# Reading a Minibinder Interface on a Carboxypeptidase Regulatory-Like Domain Protein

A phenylalanine on a strand of the target sets the character of this site: it is broad, aromatic and greasy, yet a glutamate lies close by. A binder here has to satisfy oil and charge together. The target is a carboxypeptidase regulatory-like domain-containing protein from Planctomycetota, and the binder is a minibinder of 68 residues. Every structure and every outcome below is computed; none has been measured.

Target sequence: MPLPLLFLTAVLGFVGCGGADRPPLGYVTGTVTMEGEPVDNLILFFKPDVGRAATAITDKKGYYRLEYTKGVAGTKLGDTTVLLEWPLGYTAPFAIPARYAGTTSQLKLEVVKGNNTFDIDLEPETEAEKKKAKSTIPLE

Starting binder sequence: SEKEIAEILLEEIEYLIKNYDFSEIFERWLKQQIKVIKKMKSPKVKRKKYAKLLLRALMVIPDEDEDQ

Structure prediction before any mutation:
């Protein structure tokens, strides 16, 4: 029994009588800016407390539209944590403050039925955050 | 070893790409990340990057409550 397979299947307790259909979704679009300037090439994850995350990547105008699965737009309704990340190998224009990144993200939104527009204006990393983070130098 | 773990993590990510209905944008993003990680020299760095990438992919796959 390979350990990676067992690790990947650790959550087996769900019974979904309605699981043939997706959960109700809200349609999400918006823009990402930093100090008023559009942010390009940024991936967003909208991760509900329970359920699949939806993803989007901003374009040159900072515009994004969430995709749930292939050919399906939107994300699960309810409280959602938004995580932001630069792709590897990209020379990022700024460091993403920890309050928007990964498991430390504090960016929380509520997705409702129908259309949701979330325009996200990022605040730059503070000097205190730069000193504490040690992530301001992209050494590979 | 770090190299063996990194290889296992990559195999798991590739399994997910093959077997799940990721959006086209996310699948392309994953493949791009893999391409960059493969060029890295340090097995420890590769292991860490693949581990993070796998966690991102696992966030995007359907839960059991969606797969009935």
């Amino acid at each position: 029994m390979p350990l990676p397979l067992l690790f990947l299947t650790a959550v087996l307790g769900f019974v979904g009588c309605g699981g043939a259909d997706r959960p109700p979704l809200g349609y999400v679009t918006g823009t990402v800016t930093m100090e008023g300037e559009p942010v390009d090439n940024l991936i967003l994850f909208f991760k509900p407390d329970v359920g699949r995350a939806a993803t989007a990547i901003t374009d040159k105008k900072g515009y994004y539209r969430l995709e749930y699965t292939k050919g399906v737009a939107g994300t699960k309704l309810g409280d959602t944590t938004v995580l932001l990340e630069w792709p590897l190998g990209y020379t990022a224009p700024f460091a993403i403050p920890a309050r928007y990144a990964g498991t430390t993200s504090q960016l929380k939104l509520e997705v409702v039925k129908g259309n949701n527009t979330f325009d996200i204006d990022l605040e730059p990393e503070t000097e205190a955050e730069k000193k504490k983070a040690k992530s301001t130098i992209p050494l590979e | 070893s770090e190299k063996e773990i990194a290889e296992i993590l990559l195999e798991e990510i590739e399994y997910l790409i093959k077997n799940y209905d990721f959006s086209e944008i996310f699948e392309r993003w994953l493949k791009q990340q893999i391409k960059v990680i493969k060029k890295m020299k340090s097995p420890k760095v590769k292991r860490k990057k693949y581990a993070k990438l796998l966690l991102r992919a696992l966030m995007v796959i359907p839960d059991e409550d969606e797969d009935q």

The phenylalanine is target Phe45, with Ile43, Ile57 and Glu85 around it. In the starting model, binder helix 2 lays Phe26 and Trp29 here, while Arg56 on helix 3 pairs with Glu85. Each variant is compared with the baseline, the best design so far.

## Variant 1: Gln33 to Glu

Problem: Binder Gln33, on helix 2, packs on target Pro87, and its side chain hydrogen-bonds to the backbone of Leu88. Can a glutamate of similar size take over?

Solution: The variant is a poorer predicted binder, so Gln33 stays. Glu33 keeps both contacts and adds packing on Leu88, but the pose shifts and Trp29 loses Ile57. A likely reason is charge: glutamate brings a negative charge to a spot where it contacts no positive partner.

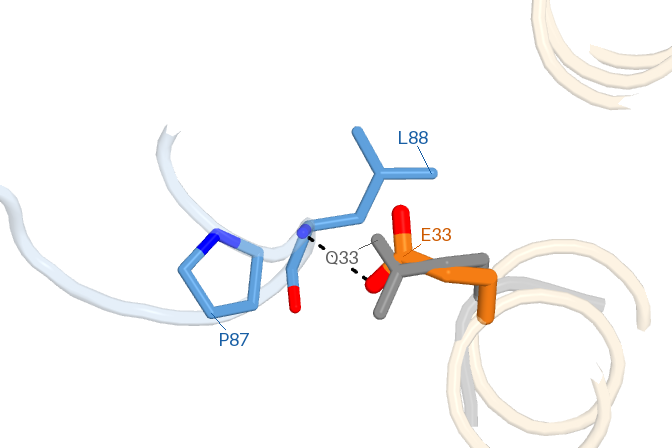
Gln33 to Glu in close-up, with the old side chain gray, the new one orange, and target Pro87 and Leu88 blue. The close-ups each come from a single predicted structure, whose polar contacts are dashed; the text counts only contacts that most of the models share.

## Variant 2: Glu12 to Ile, with Gln68 to Asn

Problem: Glu12 on helix 1 and Gln68 in the C-terminal tail of the binder have no steady contact with the target. What happens when both change?

Solution: Predicted affinity is about the same, and neither substitution is kept. Ile12 and Asn68 also lack steady contacts. The pose moves a little, and Val36 gives up target Gly89. With so little interaction at either position, a near-neutral result is unsurprising.

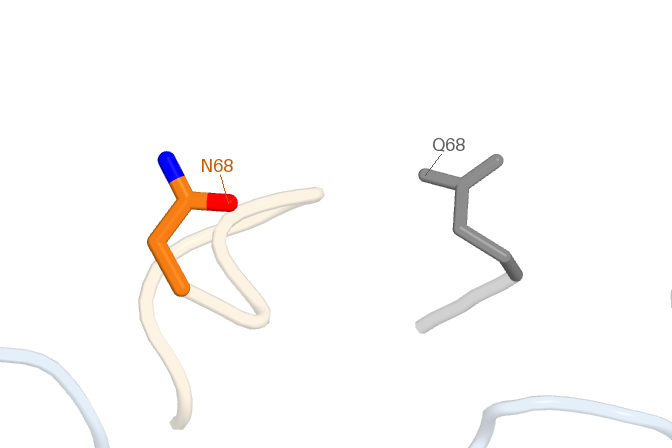
Gln68 to Asn in close-up, with no target residue near enough to be drawn.

## Variant 3: Val60 to Ala, with Gln68 to Asn

Problem: Binder Val60, on helix 3, packs on target Phe45. Here it shrinks to alanine, alongside the tail substitution Gln68 to Asn. Does trimming a greasy contact cost anything?

Solution: The pair is predicted to bind better, and both substitutions enter the baseline. Ala60 gives up Phe45, but its backbone now hydrogen-bonds to target Arg52, and binder Ser23 gains a hydrogen bond to Thr55. Perhaps the smaller side chain relieves crowding. Asn68 still touches nothing steadily, though the pair was not separated.

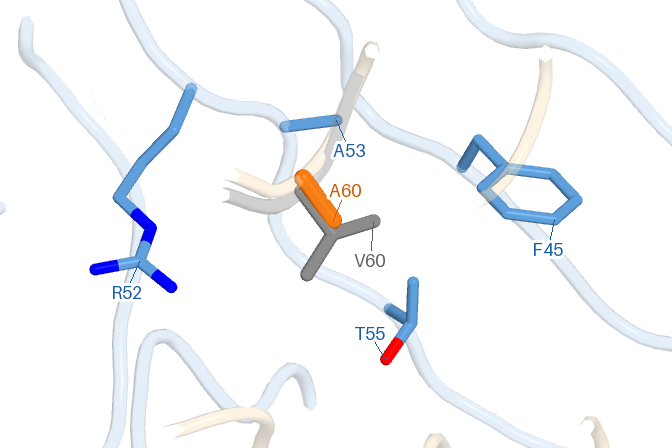
Val60 to Ala in close-up, with target Phe45, Arg52, Ala53 and Thr55.

## Variant 4: Phe26 to Leu, with Gln33 to Asn

Problem: Binder Phe26 packs on target Ile43, Phe45 and Thr55, while Gln33 holds Pro87 and Leu88. Can both helix 2 side chains be made smaller?

Solution: This variant is much less likely to bind, by the model, and the baseline is unchanged. Leu26 keeps Phe45 and Thr55 but loses Ile43. Asn33 packs on Leu88 without the former hydrogen bond or the Pro87 contact. Both side chains probably reach less of the surface, but the blame cannot be divided between them.

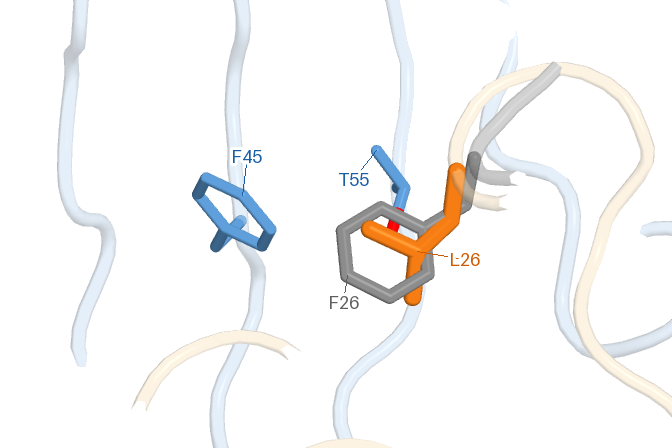
Phe26 to Leu in close-up, with target Phe45 and Thr55.

## Variant 5: Pro62 to Phe, with Asp63 to Pro

Problem: In the loop after helix 3, binder Pro62 packs on target Arg52, and the Asp63 side chain hydrogen-bonds to the backbone of Gly51. Will the loop tolerate phenylalanine followed by proline?

Solution: The two substitutions together are expected to reduce affinity sharply, and they are dropped. The model no longer settles on a reliable placement, so the new contacts cannot be read. One plausible factor is that proline's side chain cannot replace aspartate's hydrogen bond; the part played by Phe62 is unknown.

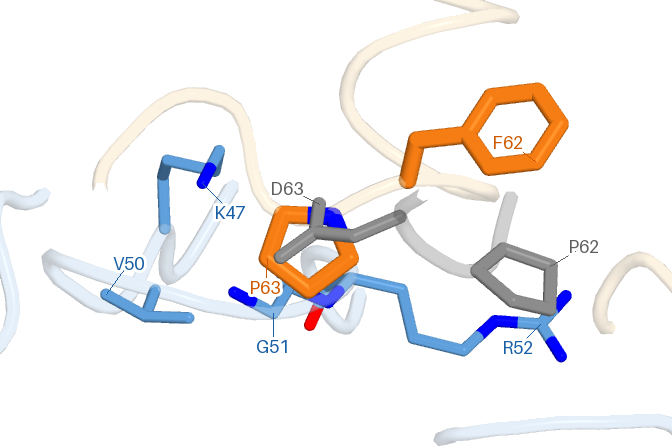
Pro62 to Phe and Asp63 to Pro in close-up, with target Lys47, Val50, Gly51 and Arg52.

## Variant 6: Phe22 to Ser, with Trp29 to Lys

Problem: Binder Phe22, in the loop before helix 2, makes only light contact with target Arg52, Thr69 and Lys70. Trp29 packs on Ile43, Phe45, Ile57 and Glu85. Could serine and lysine serve instead?

Solution: It is a far poorer predicted binder, and the baseline keeps both aromatics. Again the model gives no trustworthy pose. Lysine might be drawn to Glu85, but it is a poor substitute for a broad aromatic ring against Ile43, Phe45 and Ile57. That is an inference, since Phe22 changed too.

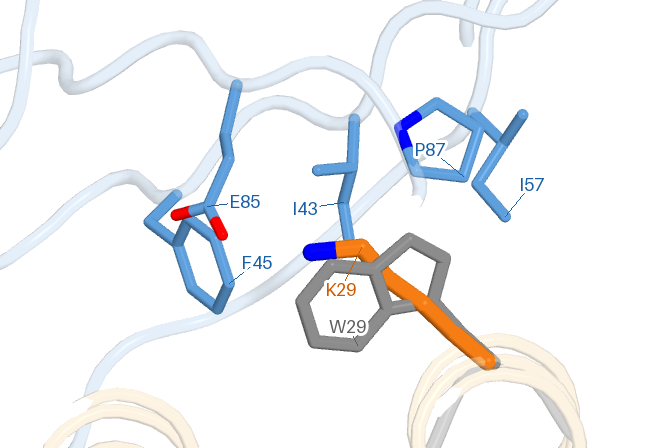
Trp29 to Lys in close-up, with target Ile43, Phe45, Ile57, Glu85 and Pro87.

## Variant 7: Arg56 to Leu

Problem: Binder Arg56, on helix 3, packs on target Phe45 and Glu85 and forms a salt bridge with Glu85. Is the greasy part of that contact enough?

Solution: Leucine is predicted to diminish binding, so arginine remains. Leu56 still packs on both residues, but it has no charge to offer Glu85. Losing that salt bridge is the simplest explanation, although contacts around binder Asp21 also rearrange, including the loss of its salt bridge with Arg52.

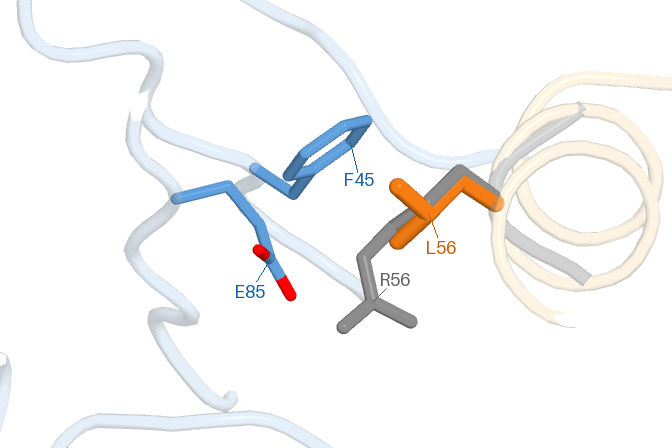
Arg56 to Leu in close-up, with target Phe45 and Glu85.

## Variant 8: Phe22 to Asp

Problem: Target Arg52 and Lys70 are both positive, and binder Phe22 only grazes them. Would an aspartate here make better use of that charge?

Solution: The model expects much weaker binding, and Phe22 stays. Asp22 does form a salt bridge with Arg52 and a backbone hydrogen bond with Lys70. Yet neighboring binder Asp21 loses those same two interactions, and the pose shifts. The new charge seems to take over its neighbor's partners rather than add to them.

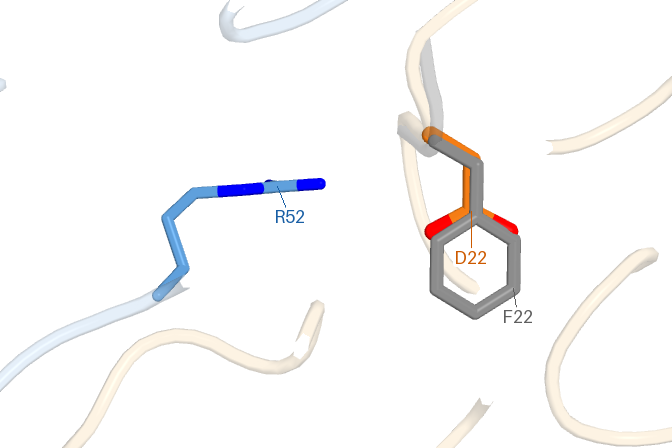
Phe22 to Asp in close-up, with target Arg52.

## Variant 9: Asp21 to Ser

Problem: In the baseline, binder Asp21 forms a salt bridge with target Arg52, packs on Thr69 and shares a backbone hydrogen bond with Lys70. Can a small, neutral serine do the job?

Solution: The substitution is expected to reduce affinity and is not adopted. Ser21 hydrogen-bonds to Thr69, and its backbone bonds to Arg52 and Thr69, while Phe22 picks up the backbone bond with Lys70. What serine cannot supply is a negative charge for Arg52, which may account for the drop.

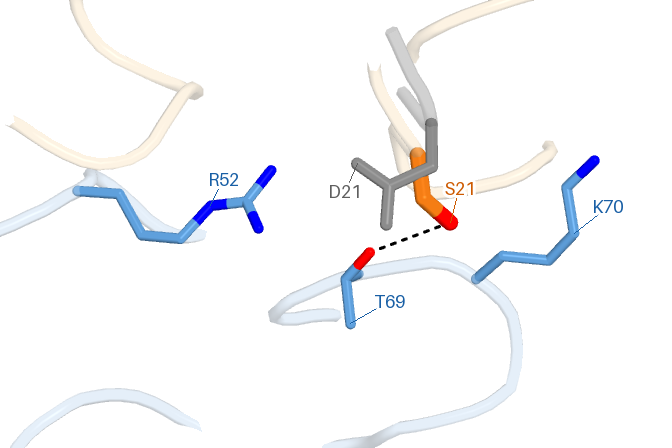
Asp21 to Ser in close-up, with target Arg52, Thr69 and Lys70.

## Variant 10: Asp67 to Pro

Problem: Binder Asp67, near the C-terminus, has no steady contact with the target. What might a rigid, uncharged proline do there?

Solution: Proline is predicted to boost binding, and it joins the baseline. Pro67 packs on the target's own Asp21, Glu66 now packs on Pro23, and Met59 packs on Ala53. Removing a negative charge close to an acidic target residue may help. The binder's Asp21 swaps its Arg52 salt bridge for a backbone hydrogen bond to Thr69, so that salt bridge is not indispensable.

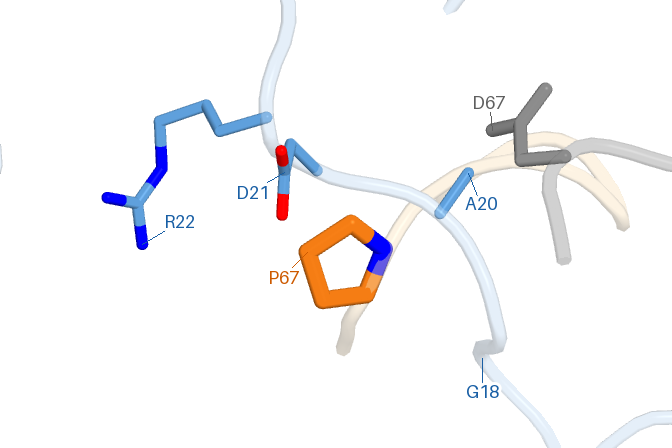
Asp67 to Pro in close-up, with target Gly18, Ala20, Asp21 and Arg22.

## Variant 11: Ile61 to Leu

Problem: Binder Ile61, in the loop after helix 3, lightly brushes target Val11 and Arg52. Does rearranging the same greasy bulk matter?

Solution: By the model, the variant is about as likely to bind as before, and Ile61 is retained. Leu61 grazes only Arg52. Elsewhere, binder Lys52 loses its salt bridge with Glu85, and the contacts do not explain why that loss carries no visible penalty.

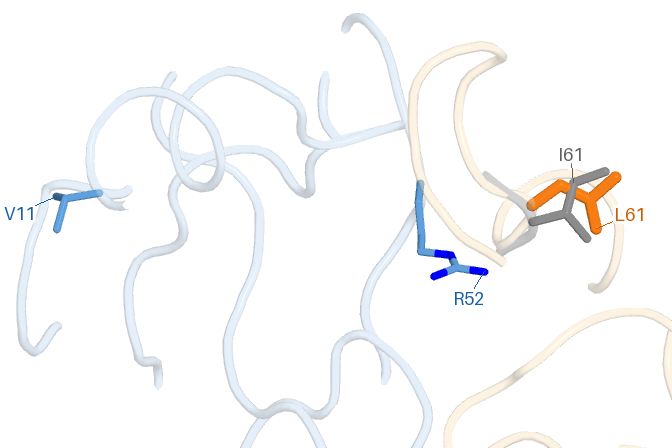
Ile61 to Leu in close-up, with target Val11 and Arg52.

## Variant 12: Arg56 to Lys, with Ala60 to Ile

Problem: Binder Arg56 pairs with target Glu85, and the Ala60 backbone bonds to Arg52. Can lysine keep the charge while isoleucine restores bulk at 60?

Solution: Together they make a far worse predicted binder, and neither is carried forward. Lys56 preserves the Phe45 packing and the salt bridge. Ile60 packs on Phe45 and Ala53 but loses the bond to Arg52; the pose shifts, and Phe26 loses Ile43. Bulk at 60 is the likelier culprit, though the pair leaves this unproven.

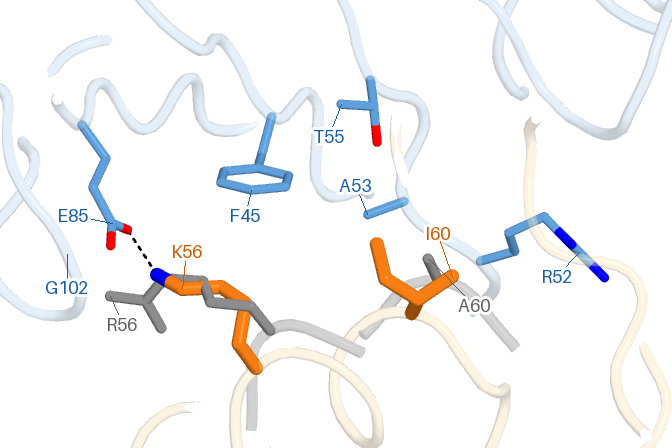
Arg56 to Lys and Ala60 to Ile in close-up, with target Phe45, Arg52, Ala53, Thr55, Glu85 and Gly102.

## Variant 13: Gln33 to Asp

Problem: Binder Gln33 still packs on target Pro87 and hydrogen-bonds to the Leu88 backbone. Is a shorter, acidic side chain acceptable?

Solution: Aspartate is predicted to bind much worse, leaving the baseline as it was. Asp33 keeps the hydrogen bond and packs on Leu88, but it loses Pro87. Phe26 also loses Ile43. Shorter reach and an unpaired negative charge are both reasonable suspects.

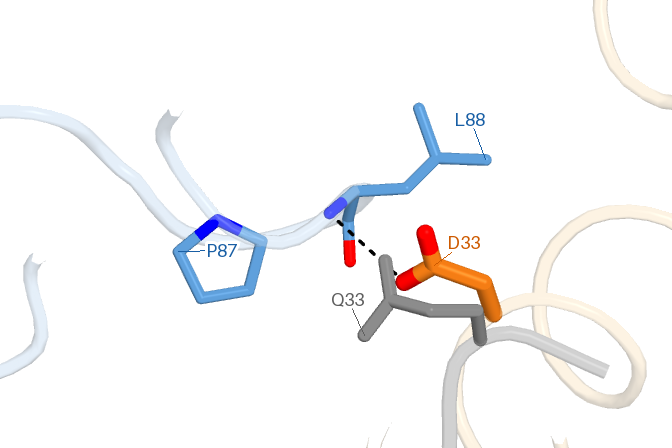
Gln33 to Asp in close-up, with target Pro87 and Leu88.

## Variant 14: Arg56 to Leu

Problem: The earlier leucine substitution at binder position 56 returns, now in a baseline carrying Pro67. Does the new background change the answer?

Solution: It is again less likely to bind, by the model, and Arg56 stays. Leu56 packs on target Phe45 and Glu85 without the salt bridge, just as before. Trp29 also trades Phe45 for Pro87, and Met59 loses Ala53. The missing positive charge remains the simplest reading.

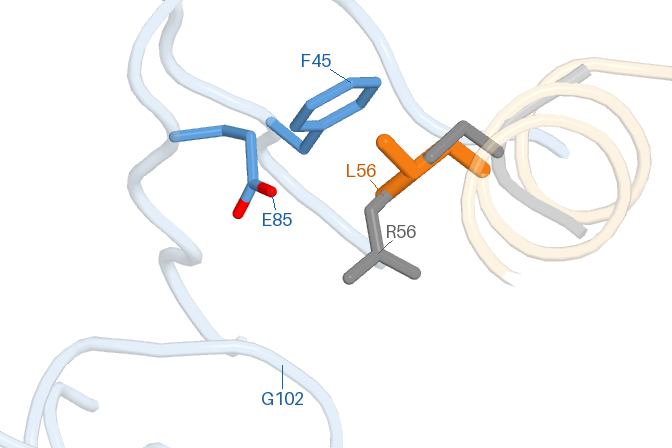
Arg56 to Leu in close-up, with target Phe45, Glu85 and Gly102.

## Variant 15: Pro67 to Phe

Problem: Binder Pro67 packs on target Asp21. Would a larger aromatic ring find more to hold?

Solution: Phenylalanine is a poorer predicted binder, and proline is kept. Phe67 makes no steady contact, and Glu66 loses its packing on target Tyr68. The binder's Asp21 regains its salt bridge with Arg52, but that does not rescue the prediction. The larger ring may simply fit this spot poorly.

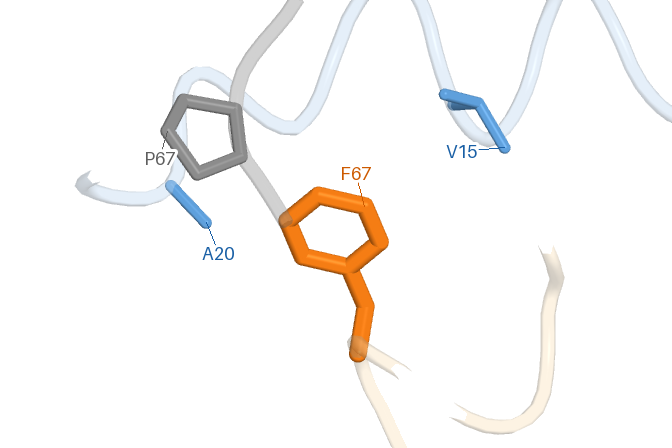
Pro67 to Phe in close-up, with target Val15 and Ala20.

## Variant 16: Leu58 to Phe

Problem: Binder Leu58 lies on helix 3 without a steady target contact. Can an aromatic ring reach out and make one?

Solution: There is no clear change in predicted affinity, and Leu58 remains. Phe58 gains no steady contact either, which fits the flat result.

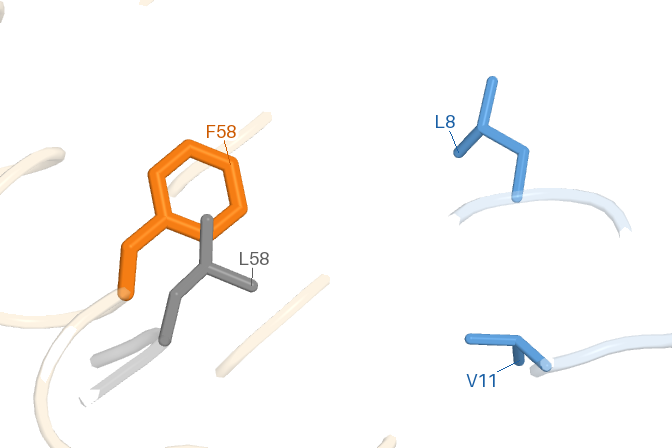
Leu58 to Phe in close-up, with target Leu8 and Val11.

## Variant 17: Glu11 to Lys, with Gln33 to Asp

Problem: Binder Glu11, on helix 1, has no steady target contact. Does reversing its charge make aspartate at position 33 workable?

Solution: The combination is expected to reduce affinity greatly, and the baseline stands. Lys11 touches nothing steadily. Asp33 again keeps its bond to the Leu88 backbone but loses Pro87, and Phe26 loses Ile43. The outcome resembles that of aspartate alone, so the lysine offers no evident remedy.

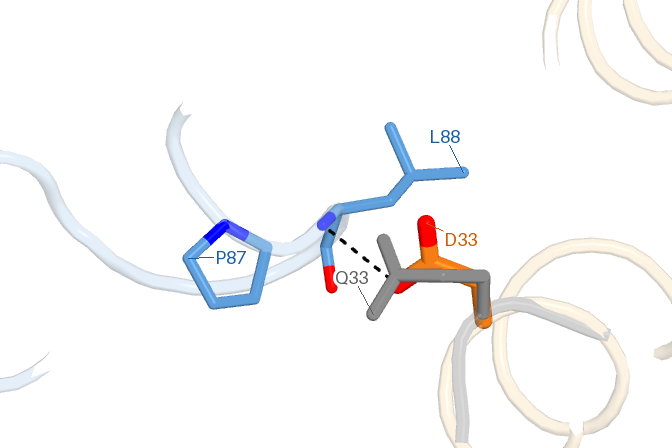
Gln33 to Asp in close-up, with target Pro87 and Leu88.

## The best design

The overall best is the baseline set by variant 10. It carries Val60 to Ala, Gln68 to Asn and Asp67 to Pro, and it is a far better predicted binder than the starting design.

Final binder sequence: SEKEIAEILLEEIEYLIKNYDFSEIFERWLKQQIKVIKKMKSPKVKRKKYAKLLLRALMAIPDEDEPN

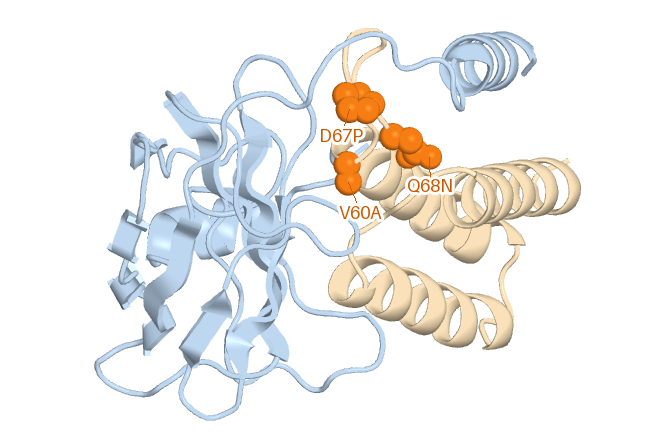
The whole final complex, with the target pale blue, the binder pale orange, and the side chains that differ from the start as orange spheres.

## What this target wants from a binder

The predictions favor a greasy, aromatic core on helix 2: Phe26 and Trp29 against target Ile43, Phe45 and Ile57. Both were changed only alongside other residues, so their individual weight is uncertain.

Position 56 favors a positive side chain that can pack on Phe45 and pair with Glu85. Leucine is predicted to be worse in two backgrounds; lysine was never tested alone. Position 33 favors a neutral glutamine reaching Pro87 and the Leu88 backbone, and the acidic replacements are best avoided.

Position 60 appears to prefer a small side chain, though each test there included a second substitution. Proline suits position 67 better than aspartate or phenylalanine. In the loop before helix 2, the model favors keeping Asp21 over serine and Phe22 over aspartate, even though the Arg52 salt bridge can be given up. Changes at positions without steady contacts, such as 58, are predicted to matter little, but position 67 shows that such a site can sometimes gain a useful one.